Minibinder design against a Faecalibaculum polyketide cyclase family protein

The target is a Faecalibaculum protein of the polyketide cyclase / dehydrase and lipid transport family, possibly a single domain of it. The site combines helices bearing hydrophobic and charged side chains with strands rich in aromatic ones.

Target sequence: MKDTIQLNVSAQALFDVMKRSLVLETGEKHPKLAPGYSWSKKTGNRRTRVKLTDWKEPSAYAAHFSTDGKGLDVRYDLEPLGPDRVQVTYTHTLEGSGFLIRRQEKAAVKKALELLRNVETVLLAQAAQQKTSGNQE

Starting binder, 72 residues: NLLAELFHLGESFGMSDKVQKVFNKKMRKLARNISDEERAERILRRIKRFVRRAEEASGEGAEELAEEEEEE

Co-folded model of the target and the binder:
Amino acid sequence: MKDTIQLNVSAQALFDVMKRSLVLETGEKHPKLAPGYSWSKKTGNRRTRVKLTDWKEPSAYAAHFSTDGKGLDVRYDLEPLGPDRVQVTYTHTLEGSGFLIRRQEKAAVKKALELLRNVETVLLAQAAQQKTSGNQE
Amino acid sequence: NLLAELFHLGESFGMSDKVQKVFNKKMRKLARNISDEERAERILRRIKRFVRRAEEASGEGAEELAEEEEEE
């Protein structure tokens, strides 16, 4: 399932957040992020295998997640709408079919768009702080 | 990397609606306090602890943690 959101931040600024998040998640200092690169992470008491399926900075990030033999495909497509504006299409595809799967996908898409909105809010607050602080590091 | 940590936490697939609501509220609180570096760091640490505890708990326990955190 997919949906779109328009944010008042640049594609590069948003993609940098995603990139830095992946660096933290992999635990490697300089991971070479590209399709096929994979790692494992612990979520609660479960271990998830993650594999990048697309990586085109600053326009596309996609990954496959596998937990207990159940798969999930996640995709972010970023289209610049201007120097400080981006359209994001988020795609969430759970392994399986039926009403419950589609309901879970719909909920996950909503949550992802809410996360993107919150990221926008923090990015804009950071930019406003830098403007009033005279571009402090 | 404050925002990178938040994005990583927010991608924790499987958050219940109640846990997600509290997370979103905390992110908005962080944005309101971003100019106060010490306060922003304390809010971030609180979010990390909350999410970690919610992930470790089962569904019922995670929702109890969300109710406690929301009352703060």

The binder's first helix lies against target residues including V17, S21 and Y76, the following loop reaches the strands, and the second helix runs along the target helix from K111 to V122. All structures and binding effects here come from computation rather than measurement. Each mutant is made from and compared with the reference, meaning the best design so far. Changes are always in the binder, and the partners named for them belong to the target.

1. F7->L/F13->Y. F7, in the first helix, sits among V17, M18, S21, Y76 and L115, while F13, in the loop, rests against F65, L72, V74 and H92. Predicted binding after these changes is greatly reduced. The mutant cannot be placed reliably on the target. Leucine may underfill one pocket, or the tyrosine hydroxyl may crowd the other, but the effects cannot be separated.

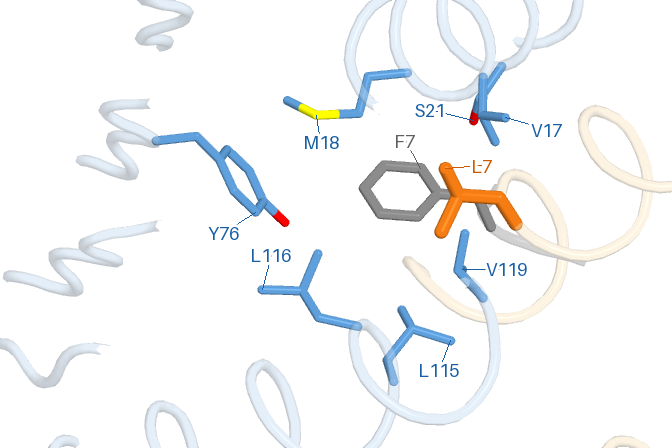
F7->L with target V17, M18, S21, Y76 and L115, showing the old side chain in gray, the new one in orange and target residues in blue. Here and below, any dashes link polar atoms that lie close in one sampled model; the text follows the consensus of the predictions, so the two can differ.

2. E11->I. E11, in the first helix, hydrogen bonds to Y76 but lies near the like charge of E25. The change is predicted to weaken binding sharply. Isoleucine only grazes S21, E25, Y76 and L115, and binder F13 loses target V74. The hydrogen bond seems to be worth more than any relief from charge repulsion.

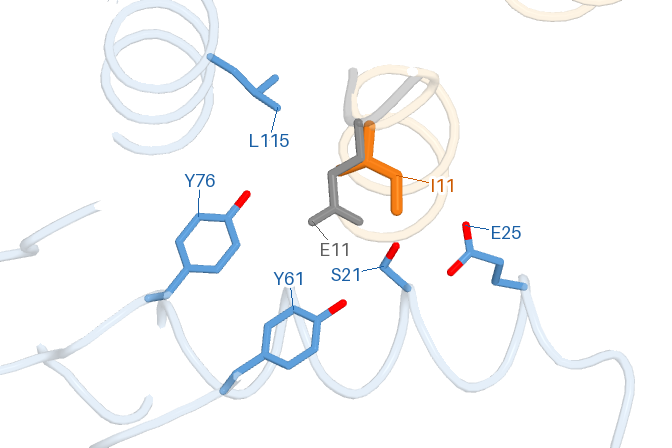
E11->I with target S21, E25, Y61, Y76 and L115.

3. L3->F/A31->V. L3, in the first helix, nestles among V17, V119, V122 and L123; A31, in the second, touches T121 and V122. With these changes, the modelled binder holds the target far less firmly. It shifts, bringing F3 against M18, L115 and V119 and V31 against V17, V119 and V122, and binder E11 loses its bond to target Y76. Extra bulk at either position probably forces the move.

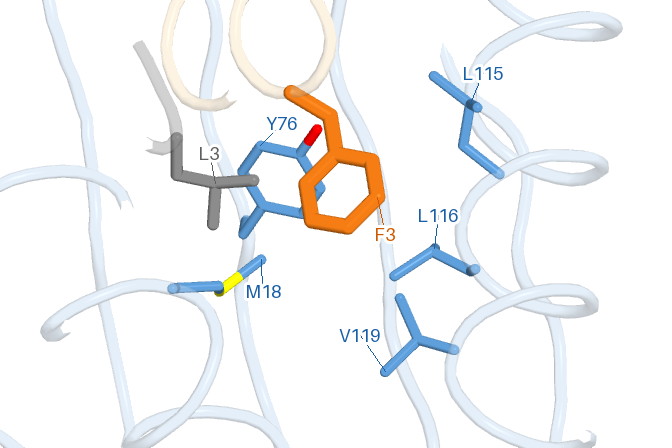
L3->F with target M18, L115 and V119, the old binder overlaid on the new pose.

4. F13->M/S35->L. F13 occupies the pocket of F65, L72, V74 and H92, and S35, in the loop after the second helix, touches Q129. For this pair, computed binding gets much worse. M13 keeps only L72, while L35 still meets Q129. A flexible methionine probably fills the pocket less well than a ring, though L35 may contribute, since nearby binder residues A31 and I34 also alter their contacts.

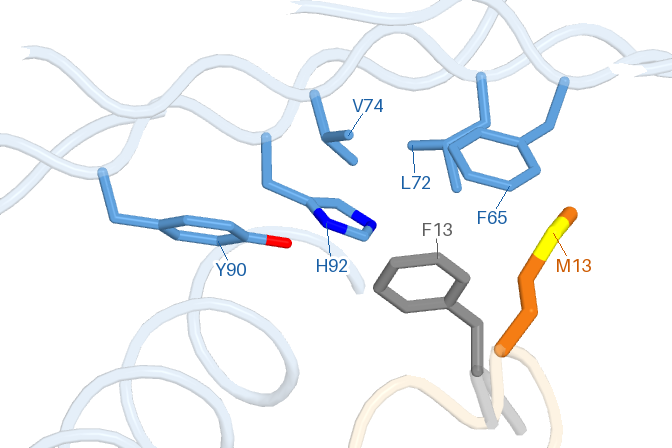
F13->M with target F65, L72, V74, Y90 and H92.

5. N1->D. N1, at the binder's amino terminus, only brushes R20. The expected result is an improvement in binding. D1 settles against R20 and forms a salt bridge, so the gain likely comes from adding a complementary charge with almost no change in size. This mutant becomes the reference.

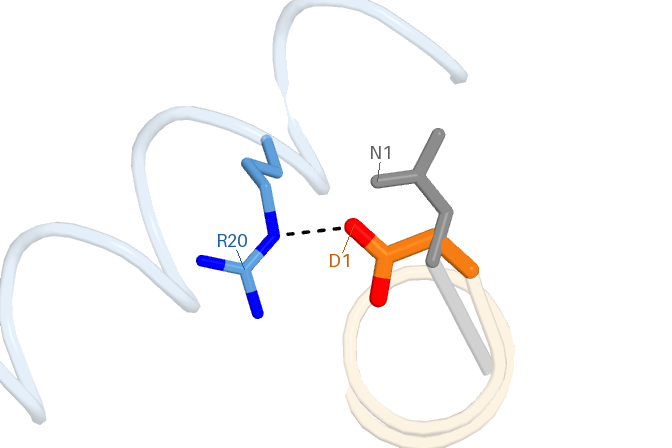
N1->D with target R20.

6. L6->W. L6, in the first helix, makes marginal contact with L115 and V122. Predicted binding after the change is greatly reduced, and no dependable bound arrangement emerges. The large indole may have no room here, or may disturb the packing of the binder's own helices.

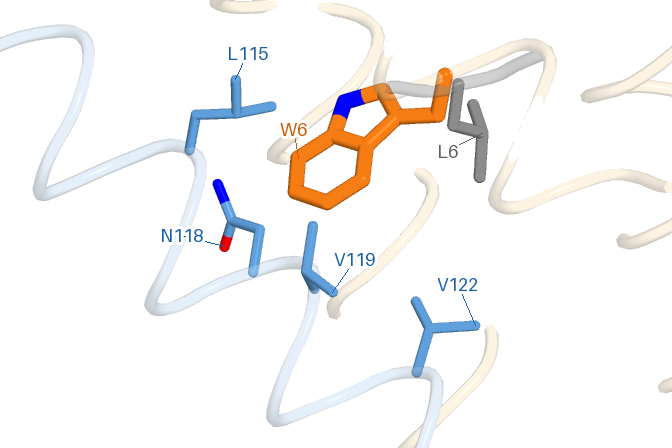
L6->W with target L115, N118, V119 and V122.

7. H8->R. H8, in the first helix, lies against L24 and E25, hydrogen bonds to E25 and has a backbone hydrogen bond with S21. The change is predicted to strengthen binding. R8 keeps all of this except the bond to E25. Elsewhere, binder E11 gains a hydrogen bond to target Y61, and binder M27 reaches target V119, so the benefit may be indirect. This mutant becomes the reference.

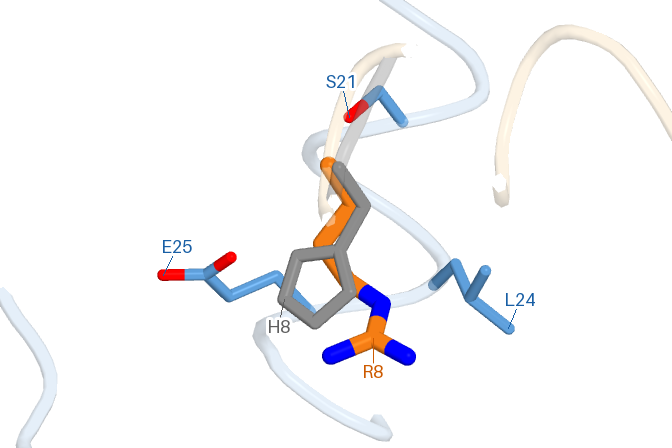
H8->R with target S21, L24 and E25.

8. E67->A. E67, in the fourth helix, has no lasting contact with the target. With alanine, the modelled binder holds the target about as firmly. A67 also stays off the interface, which probably explains the indifference. The change is not kept.

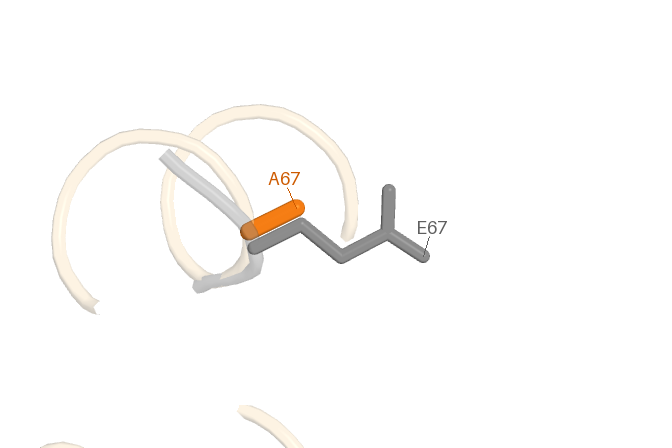
E67->A, with no target residue near enough to draw.

9. L30->Y. L30, in the second helix, does not consistently touch the target. Here computed binding gets worse. Y30 reaches V122, so the contacts alone do not explain the loss. The larger, more polar ring may fit poorly against the rest of the binder.

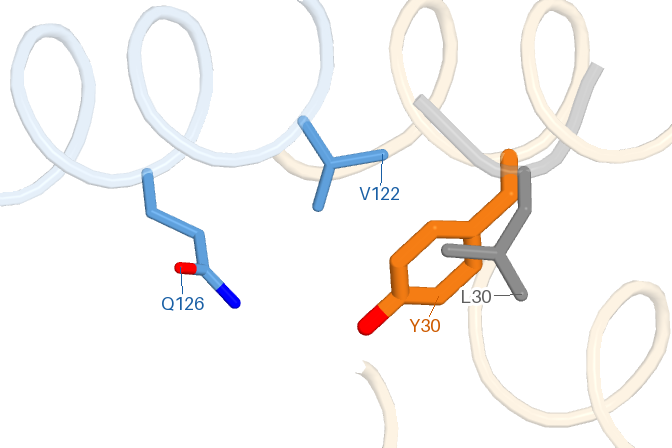
L30->Y with target V122 and Q126.

10. Q20->F/S35->A. Q20, in the second helix, leans on K111, and S35 now only skims Q129. The expected result is better binding. F20 spreads across K111, E114 and L115, while A35 remains marginal. The ring plausibly covers the leucine and the nonpolar stems of the charged residues, although neither change is tested alone. Both are carried into the new reference.

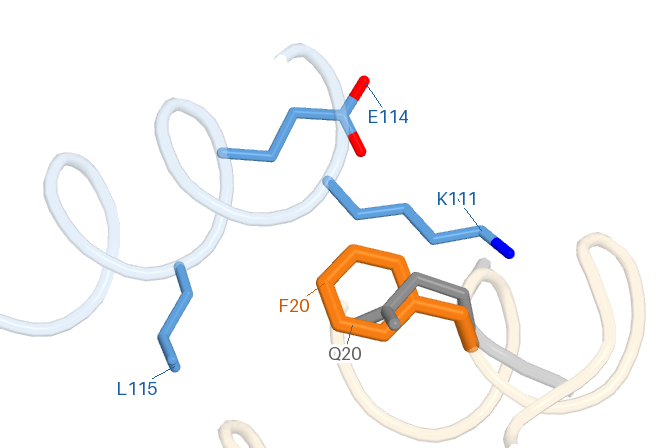
Q20->F with target K111, E114 and L115.

11. E11->L. In the reference, E11 hydrogen bonds to Y61 and Y76 and rests against Y61, still close to E25. Predicted binding after the change is much reduced. L11 contacts L115 but cannot bond to the tyrosine hydroxyls. As with isoleucine, a hydrophobic side chain appears to be a poor trade for the carboxylate.

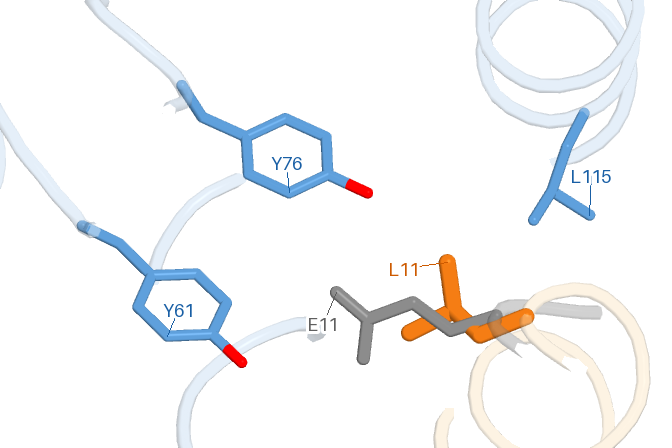
E11->L with target Y61, Y76 and L115.

12. E11->P. This replaces the same glutamate, the partner of Y61 and Y76. The change is predicted to weaken binding severely. P11 meets K111 and L115 instead of the tyrosines. The missing hydrogen bonds are again the likely cause, and proline may also distort the helix.

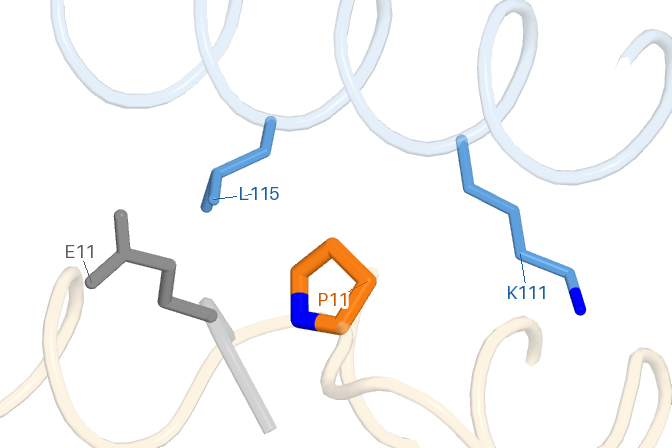
E11->P with target K111 and L115, the old binder overlaid on the new pose.

13. M27->L. M27, in the second helix, stretches across L115, N118 and V119. With leucine, the modelled binder holds the target less firmly. L27 retains only N118, suggesting that the shorter, branched side chain cannot reach the hydrophobic surface that methionine covers.

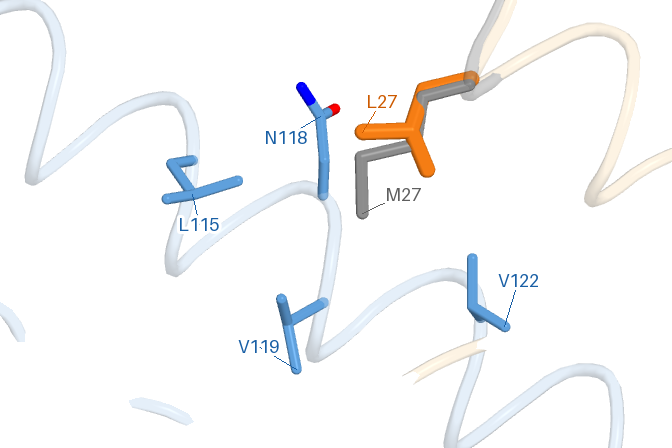
M27->L with target L115, N118, V119 and V122.

14. E11->L/G14->N. E11 bonds to Y61 and Y76, while G14, in the loop, has no stable partner. For this pair, computed binding gets far worse. L11 touches L115, N14 finds no steady contact, and binder F13 loses target F65 and V74. Since E11->L alone is already very costly, it probably accounts for much of the drop.

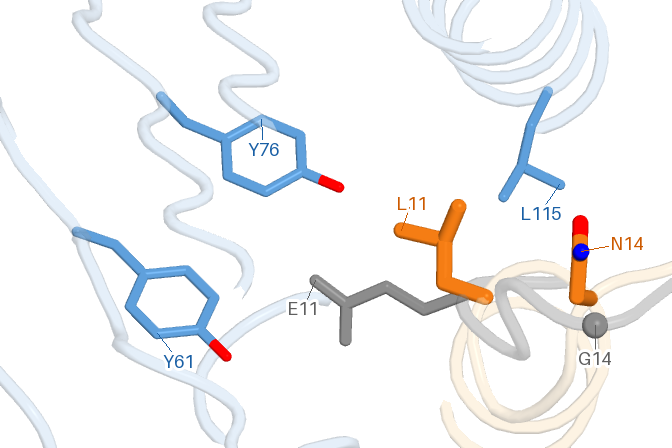
E11->L/G14->N with target Y61, Y76 and L115.

15. E70->A. E70, in the fourth helix, makes no persistent contact with the target. The expected result is essentially no change in binding. A70 makes none either, so this end of the binder seems to contribute little directly. The reference stands.

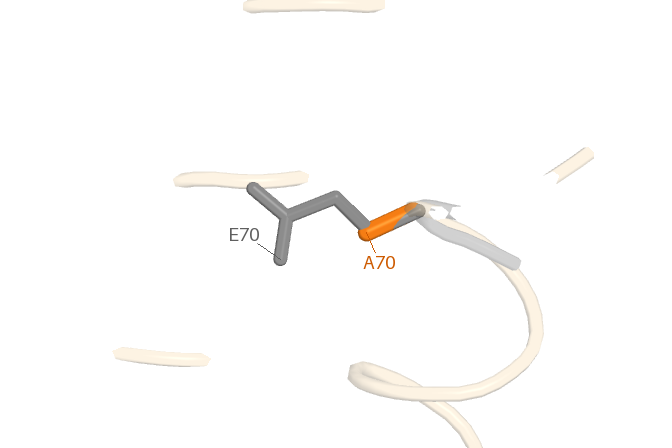
E70->A, with no target residue near enough to draw.

16. S12->D/G14->N. Both lie in the loop after the first helix, where S12 grazes T43 and G14 has no regular contact. Predicted binding after these changes is about the same. D12 still grazes T43, and N14 just reaches R46, contacts probably too slight to matter. Neither change is kept.

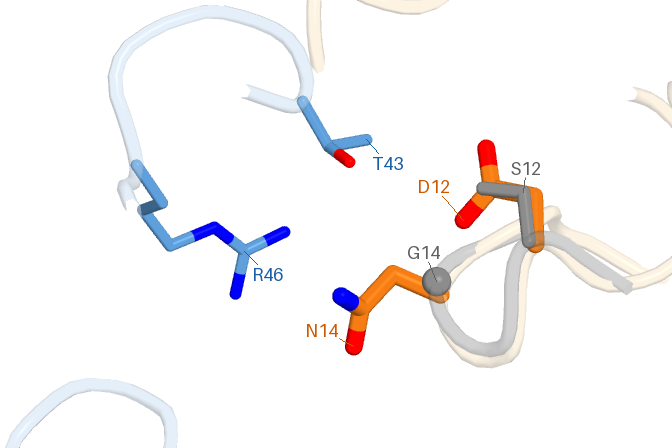
S12->D/G14->N with target T43 and R46.

17. E5->Y/F13->V. E5, in the first helix, lies against L24, and F13 sits among F65, L72, V74 and H92. The pair is predicted to weaken binding greatly. Y5 keeps L24, but V13 hardly reaches even L72, and binder D1, E11 and M27 lose some packing. An underfilled pocket is the likeliest cause, though a cost from Y5 cannot be excluded.

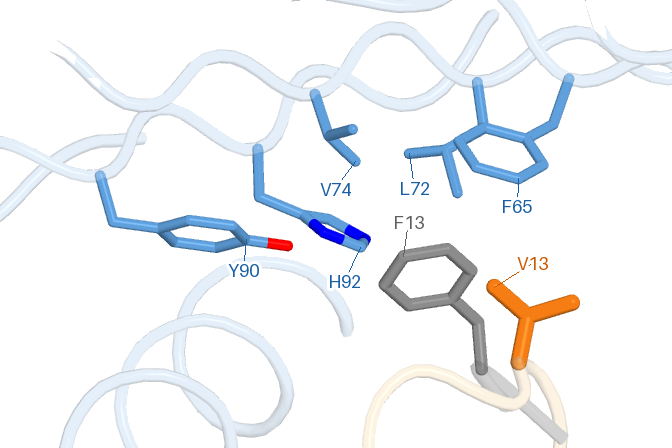
F13->V with target F65, L72, V74, Y90 and H92.

18. R8->N. R8 has a backbone hydrogen bond with S21 and lies against E25. With asparagine, the modelled binder holds the target about as firmly. N8 keeps the backbone bond and hydrogen bonds to E25. Because a neutral residue does about as well, positive charge is unlikely to be the whole reason for arginine's advantage over histidine. The reference keeps R8.

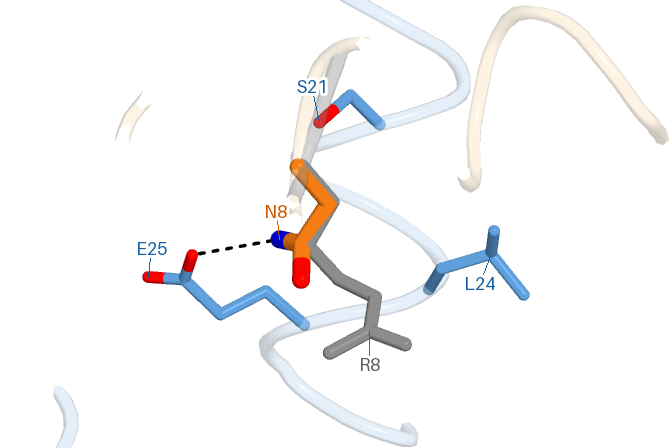
R8->N with target S21, L24 and E25.

The best design overall is mutant 10, which carries N1->D/H8->R/Q20->F/S35->A. It is predicted to bind far better than the starting binder, and its interface is modelled with confidence.

Final binder: DLLAELFRLGESFGMSDKVFKVFNKKMRKLARNIADEERAERILRRIKRFVRRAEEASGEGAEELAEEEEEE

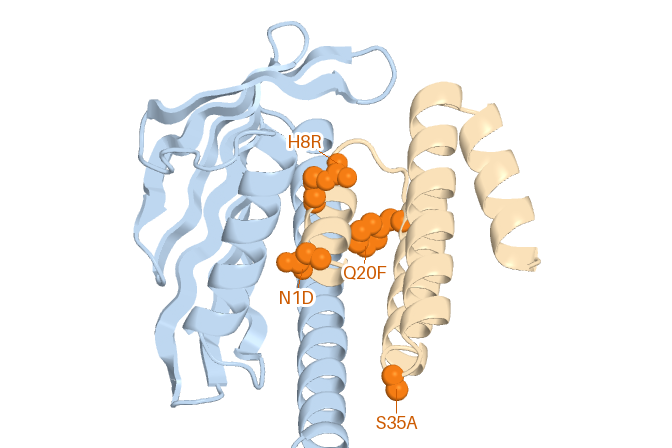
The whole final complex, with the target in pale blue, the binder in pale orange and side chains that differ from the start as orange spheres.

Against this target, the predictions favor a closely fitted hydrophobic core. Binder L3 and F7 cover the target helices around V17, L115 and V119, and binder F13 fills the strand pocket at F65, L72, V74 and H92. Every mutant that alters L3, F7 or F13 fares far worse, though each also carries a second change. Position 27 does better with the reach of methionine than with leucine, and phenylalanine at position 20, introduced together with alanine at 35, is favored over the starting pair.

Among polar residues, the predictions favor glutamate at position 11, bonded to target Y61 and Y76 despite the nearby E25, and aspartate at position 1, paired with target R20. Position 8 accepts arginine or asparagine beside target E25. Positions 12, 14, 67 and 70 tolerate the changes tried without an evident gain.

The predictions argue against nonpolar residues or proline at position 11, against giving up phenylalanine at 13, and against large aromatics at 6 and 30. Enlarging positions 3 and 31 together is also best avoided, as it moves the modelled binder away from its hydrogen bond to target Y76.